User: The target is an AlpA family phage regulatory protein from Gammaproteobacteria.

Target sequence: MKQANRYAPPRADERGALLCAYRESERFVKENERERITSISRTTWWRLEKAGQVPKRKRVGGSTVWLLSDILAWMQK

Starting nanobody, numbered sequentially along the chain: QVQLVETGGGSVQAGDSLTLSCAASERSFRLYIVGWYRQVPGKEREPVAALPNPEAFKNYADSVEGRFTISRDNAKNTMYLRMSSLKPEDTAVYYCAARHPLSKSPEDYYWGQGTQVTVSS

This is the structural model for those sequences.
């Protein structure tokens, strides 16, 4: 079975190289910033998440967040 | 600070194919969101295709879906628009555009000067 559009997280060394290329440190990204970075609406992003096509959200202190390196890795695909 | 130069425009017949290229001066071009826009005189510039798109994959205007393909070659700092099954309605000046996804300035798009595409019946 083929899942060509599914998101796979990068390895730790790939994350580091990507963050370095963008001149960033790892951090959490909240929904408003995630939308600004990706230009994808919350509704569309949720649909893609249910289909496994974007990085999975995390919950930290009641907030929905993503790792910056996951968002950037997804944008490079 | 990023300079973009479009090439590959020209005059063709309806049904023909044409490939546009967009060369970038910035070696970190691979880090940018890139896209193609077009403008008919007297109308606003409209989006045609983007990478990455708002939907996590390529996003095309309805009028070009299935006929146009956007791609990029990061090693060459170049983006492409392959246009097939061209129609007279595709006649326009085509612009490439790039945006840094982490830019702190609100809409920091870099634009090329444009390349004319003319499709005759």

Advisor: All structures and binding changes here come from a prediction model's assessment of each variant, not from measurements.

User: Can you tell me whether L31N with P101M in the binder damages the interface?

Advisor: Yes, binding likely suffers badly. L31 rests against target A21 and Y22, and P101 against target Y22 and M75. The variant has no reliable placement, perhaps because this hydrophobic packing is disrupted.

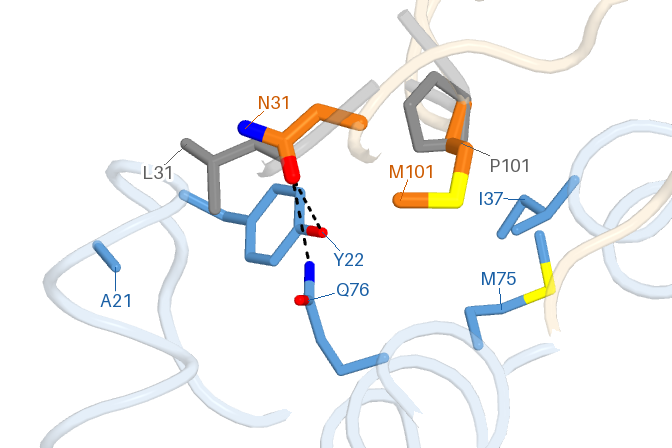
L31N and P101M near target A21, Y22 and M75, with old side chains gray, new ones orange and target residues blue. Only one of the repeated predictions is pictured each time, with dashes for its possible hydrogen bonds; the text goes by what most predictions agree on, which may be fewer bonds.

User: In the model, do P54E, A56I and R99I tighten or loosen the complex?

Advisor: They loosen the modelled complex. The binder shifts: position 54 trades target I40 for a backbone hydrogen bond with K77, and I56 reaches target N5, Q53 and W74. However, I99 cannot make arginine's hydrogen bond to target S39, and binder P52 and L102 lose packing.

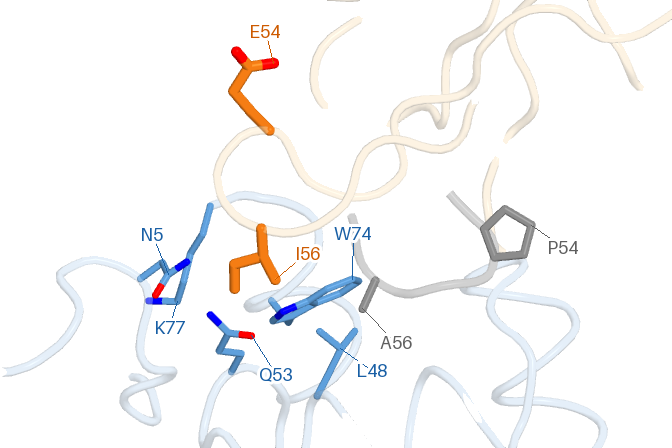
A56I and P54E near target N5, W74 and K77, with the old binder laid onto the new pose.

User: What happens to binding when the binder carries L31T and P54G?

Advisor: It probably deteriorates sharply, and no convincing complex emerges. Smaller side chains may sacrifice the packing of L31 on target A21 and Y22 and of P54 on target I40.

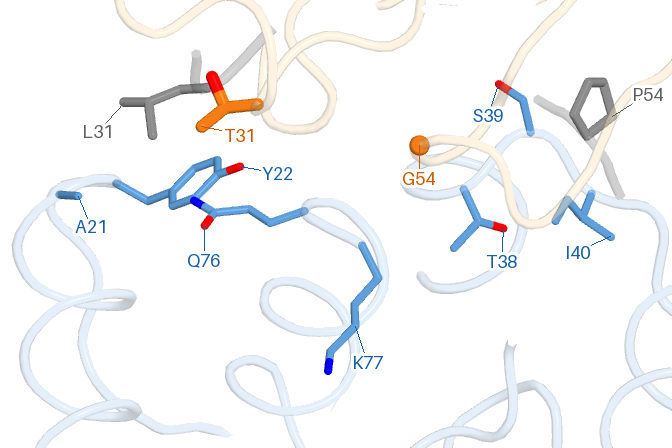
L31T and P54G near target A21, Y22 and I40.

User: Are P54K and R99L likely to strengthen binding?

Advisor: No, they probably weaken it greatly. Leucine cannot reproduce R99's hydrogen bond to target S39, and lysine replaces the proline lying against target I40. Without a dependable pose, the cause remains uncertain.

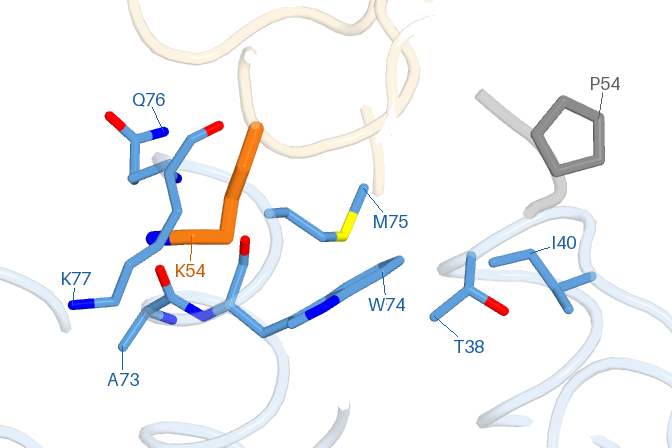
P54K near target I40, W74 and K77, with the variant laid onto the earlier design's pose.

User: Do P52I and H100Y damage the interface?

Advisor: No, they likely benefit binding, and this variant becomes the working design. Binder position 52 moves from target M75 to I40 and W74, a hydrophobic surface suited to isoleucine. Y100 keeps histidine's packing on target Y22 and adds a hydrogen bond to its backbone. Binder N53 and P54 also engage target W74 and K77, respectively. Either substitution could be responsible.

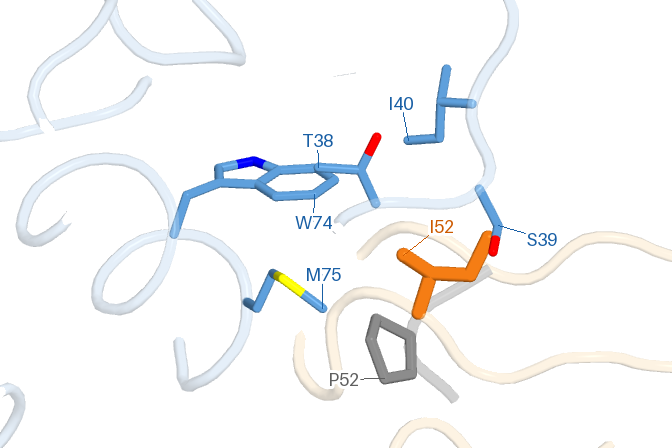
P52I near target I40, W74 and M75.

User: Do F57W and R99G tighten or loosen this new complex?

Advisor: They loosen it greatly in the model. F57 covers target I40, T44, L48 and W74, whereas the bulkier tryptophan keeps only I40 and T44. Glycine gives up R99's hydrogen bonds to target S39 and the backbone of R36 and I37.

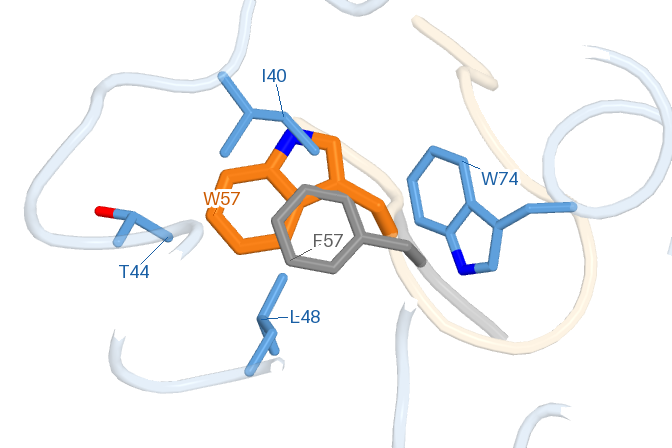
F57W near target I40, T44, L48 and W74.

User: What happens to binding with I33T and L102K?

Advisor: It probably deteriorates severely. T33 only grazes target M75, where isoleucine packs, and K102 abandons leucine's contacts with target Y22, E24, I37 and L72. That largely hydrophobic patch may accommodate a charge poorly.

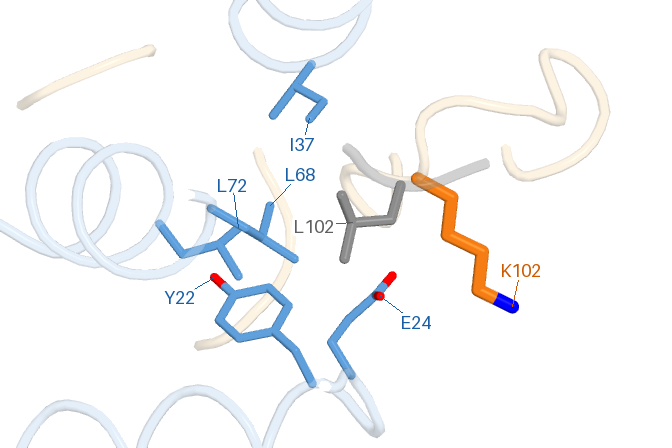
L102K near target Y22, E24, I37 and L72.

User: Are I52Y and R99K likely to strengthen binding?

Advisor: No, they probably weaken it. Y52 retains target I40 and W74 and adds S39, but K99 loses the hydrogen bond to target I37 while keeping those to R36 and S39. Arginine's broader head may bridge this site better.

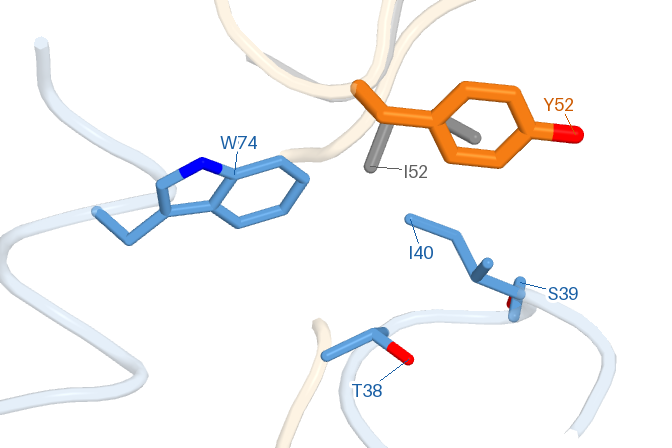
I52Y near target S39, I40 and W74.

User: Would I33S, Y100V and P101M damage the interface?

Advisor: Yes, binding likely suffers heavily. The replaced residues together cover target Y22, I37 and M75. Disturbing so much packing may be why the variant finds no credible pose.

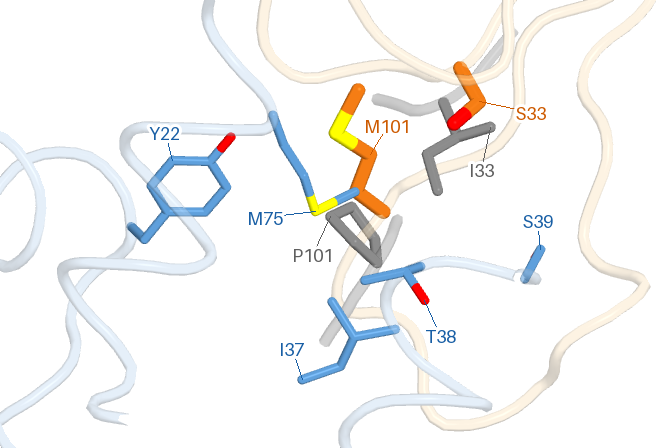
P101M and I33S near target Y22, I37 and M75.

User: Do N53R and P54F tighten or loosen the complex?

Advisor: They are predicted to loosen it. R53 keeps asparagine's hold on target W74 and adds M75 and K77, but F54 only brushes target K77, where proline packs. Binder R99 also loses its bond to target I37.

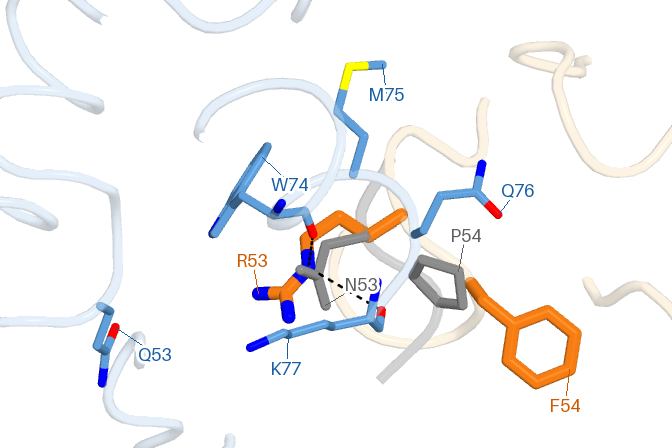
N53R and P54F near target W74, M75 and K77.

User: How does binding respond to F57Y, Y100F and P101S?

Advisor: It probably falls steeply. F100, lacking the hydroxyl, loses the hydrogen bond to target Y22. S101 keeps target M75 but releases Y22 and I37, while Y57 leaves target T44 and L48. Binder L31 also loses contacts, and no single substitution can be blamed.

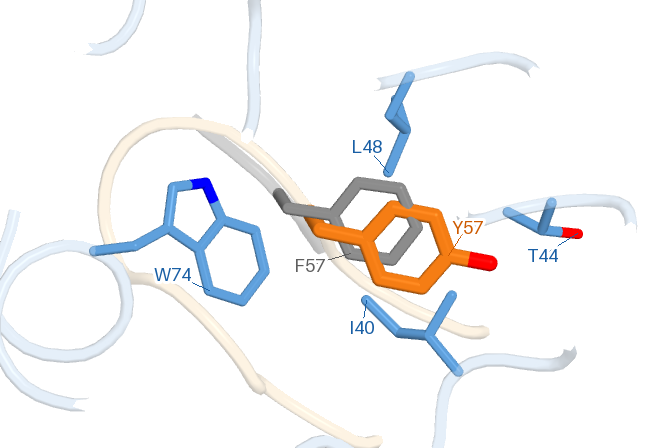
F57Y near target I40, T44, L48 and W74.

User: Are P54V, R99G and Y100L likely to strengthen binding?

Advisor: No, they probably weaken it drastically. V54 gains packing on target Q76 and a backbone bond with K77. That seems too little to offset losing R99's hydrogen bonds and most of Y100's contact with target Y22.

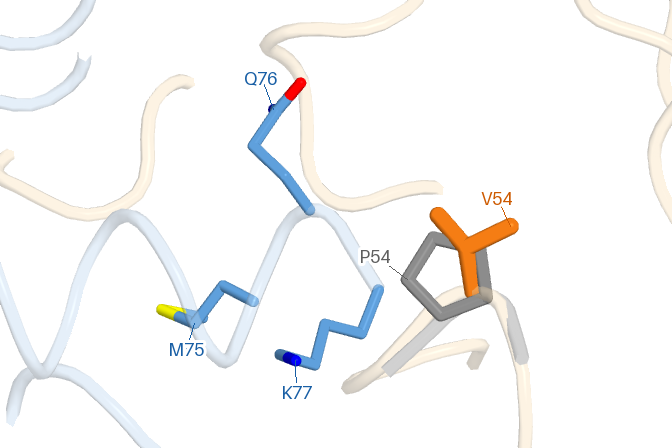
P54V near target M75, Q76 and K77.

User: Do R30E and N53Q harm the interface?

Advisor: Yes, binding likely suffers, though the contacts do not explain why. E30 preserves the backbone bond to target Q76, and binder Q53 keeps asparagine's contacts with target W74 while adding M75.

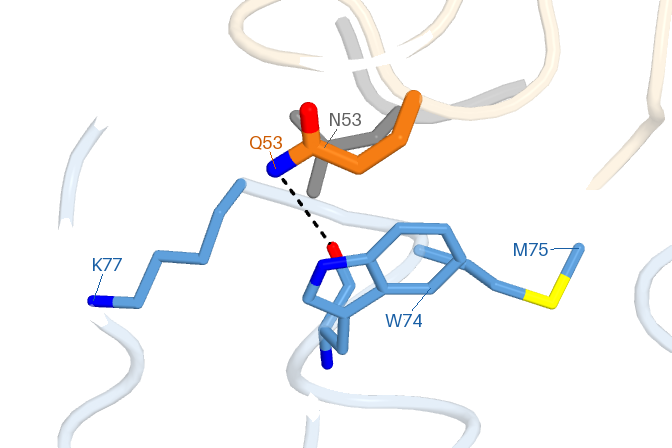
N53Q near target W74, M75 and K77.

User: Do I52K, P54A and F57Y tighten or loosen the complex?

Advisor: They tighten the modelled complex, and all three enter the working design. K52 stays on target I40 and exchanges W74 packing for a hydrogen bond to the S39 backbone. A54 packs against target Q76 and forms backbone bonds with M75 and K77, plausibly helped by the amide hydrogen that proline lacks. Y57 retains target I40, L48 and W74. Their contributions cannot be separated.

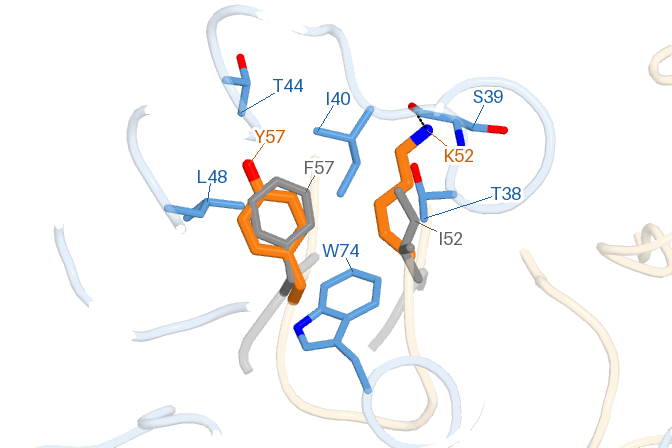
F57Y and I52K near target S39, I40, L48 and W74.

User: What happens when the binder carries L31D and K52G?

Advisor: Binding probably deteriorates greatly, with no trustworthy pose. Aspartate may be unwelcome where leucine meets target A21 and Y22, and glycine removes the side chain that reaches target S39 and I40.

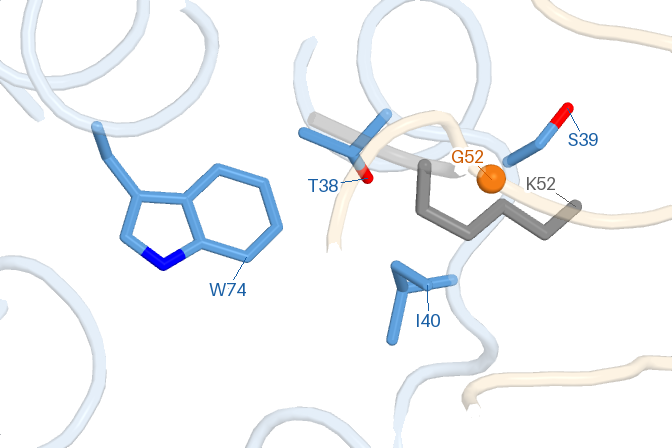
K52G near target S39 and I40.

User: Are E55H, K58R and K104E likely to strengthen binding?

Advisor: No, they are probably neutral, so the working design stays. H55 keeps the backbone bond with target K77 and adds packing there. Binder positions 58 and 104 make no lasting contact before or after.

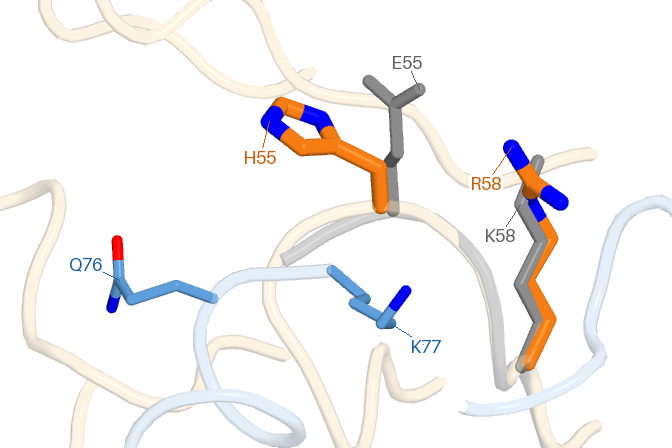
E55H and K58R with target Q76 and K77.

User: Would K52Q and N53Y damage the interface?

Advisor: Yes, binding likely suffers badly. Q52 loses lysine's hydrogen bond to the backbone of target S39, and Y53 loses asparagine's to target W74, keeping only M75 packing. Gains around target Y22 and L72 apparently cannot compensate.

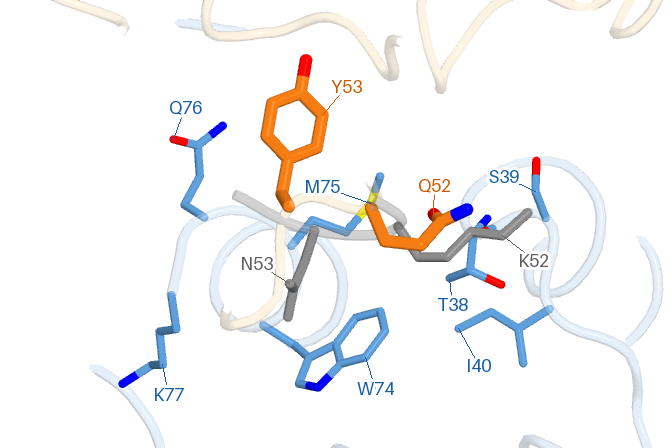
N53Y and K52Q near target S39, W74 and M75.

User: Do I33T and E55H tighten or loosen the complex?

Advisor: They tighten it in the model, and both join the working design. H55 adds packing on target K77, yet T33 withdraws from target M75, and binder R99 loses its bonds to target I37 and S39. The contacts do not readily explain the gain, especially as E55H also appears in a neutral variant.

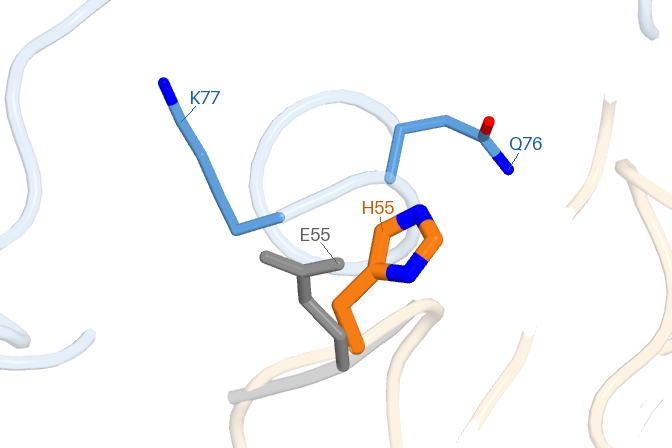
E55H near target Q76 and K77.

User: What happens to binding with L31T and N53L?

Advisor: It probably deteriorates sharply. T31 keeps target Y22 but loses A21. L53 lies against target I40 and W74 but cannot make asparagine's hydrogen bond. Binder K52 and A54 lose hydrogen bonds too, suggesting that the loop is disturbed.

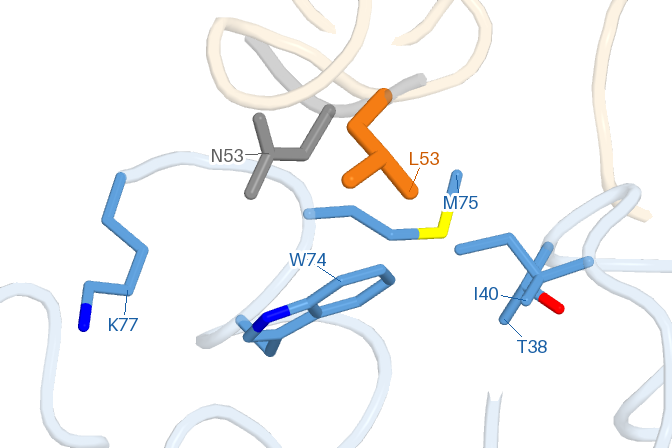
N53L near target I40, W74 and M75.

User: Which design is best overall, and what does this target want?

Advisor: The working design with I33T, P52K, P54A, E55H, F57Y and H100Y is best, and it is predicted to bind far better than the start.

Its sequence: QVQLVETGGGSVQAGDSLTLSCAASERSFRLYTVGWYRQVPGKEREPVAALKNAHAYKNYADSVEGRFTISRDNAKNTMYLRMSSLKPEDTAVYYCAARYPLSKSPEDYYWGQGTQVTVSS

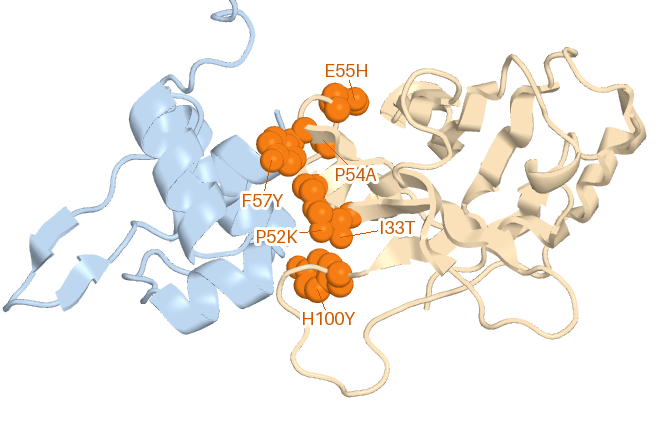
The final complex, with the target pale blue, the binder pale orange and side chains that differ from the start as orange spheres.

Because substitutions come in groups, preferences at single positions are inferences. The predictions favor hydrophobic packing around target Y22, I37 and M75, supplied by binder L31, P101 and L102, with Y100 also bonding to the target backbone. They favor arginine at binder position 99, reaching the backbone of target R36.

In CDR2, they favor hydrogen bonds to the target backbone: K52 to target S39, N53 to target W74, and a small A54 that, with H55 and A56, pairs its own backbone with target K77. Tyrosine or phenylalanine at binder position 57 covers target I40, L48 and W74.

The predictions argue against polar or charged replacements for binder L31 and L102, bulky residues at 54, and replacing N53, R99 or P101, since every variant with such a change fares worse.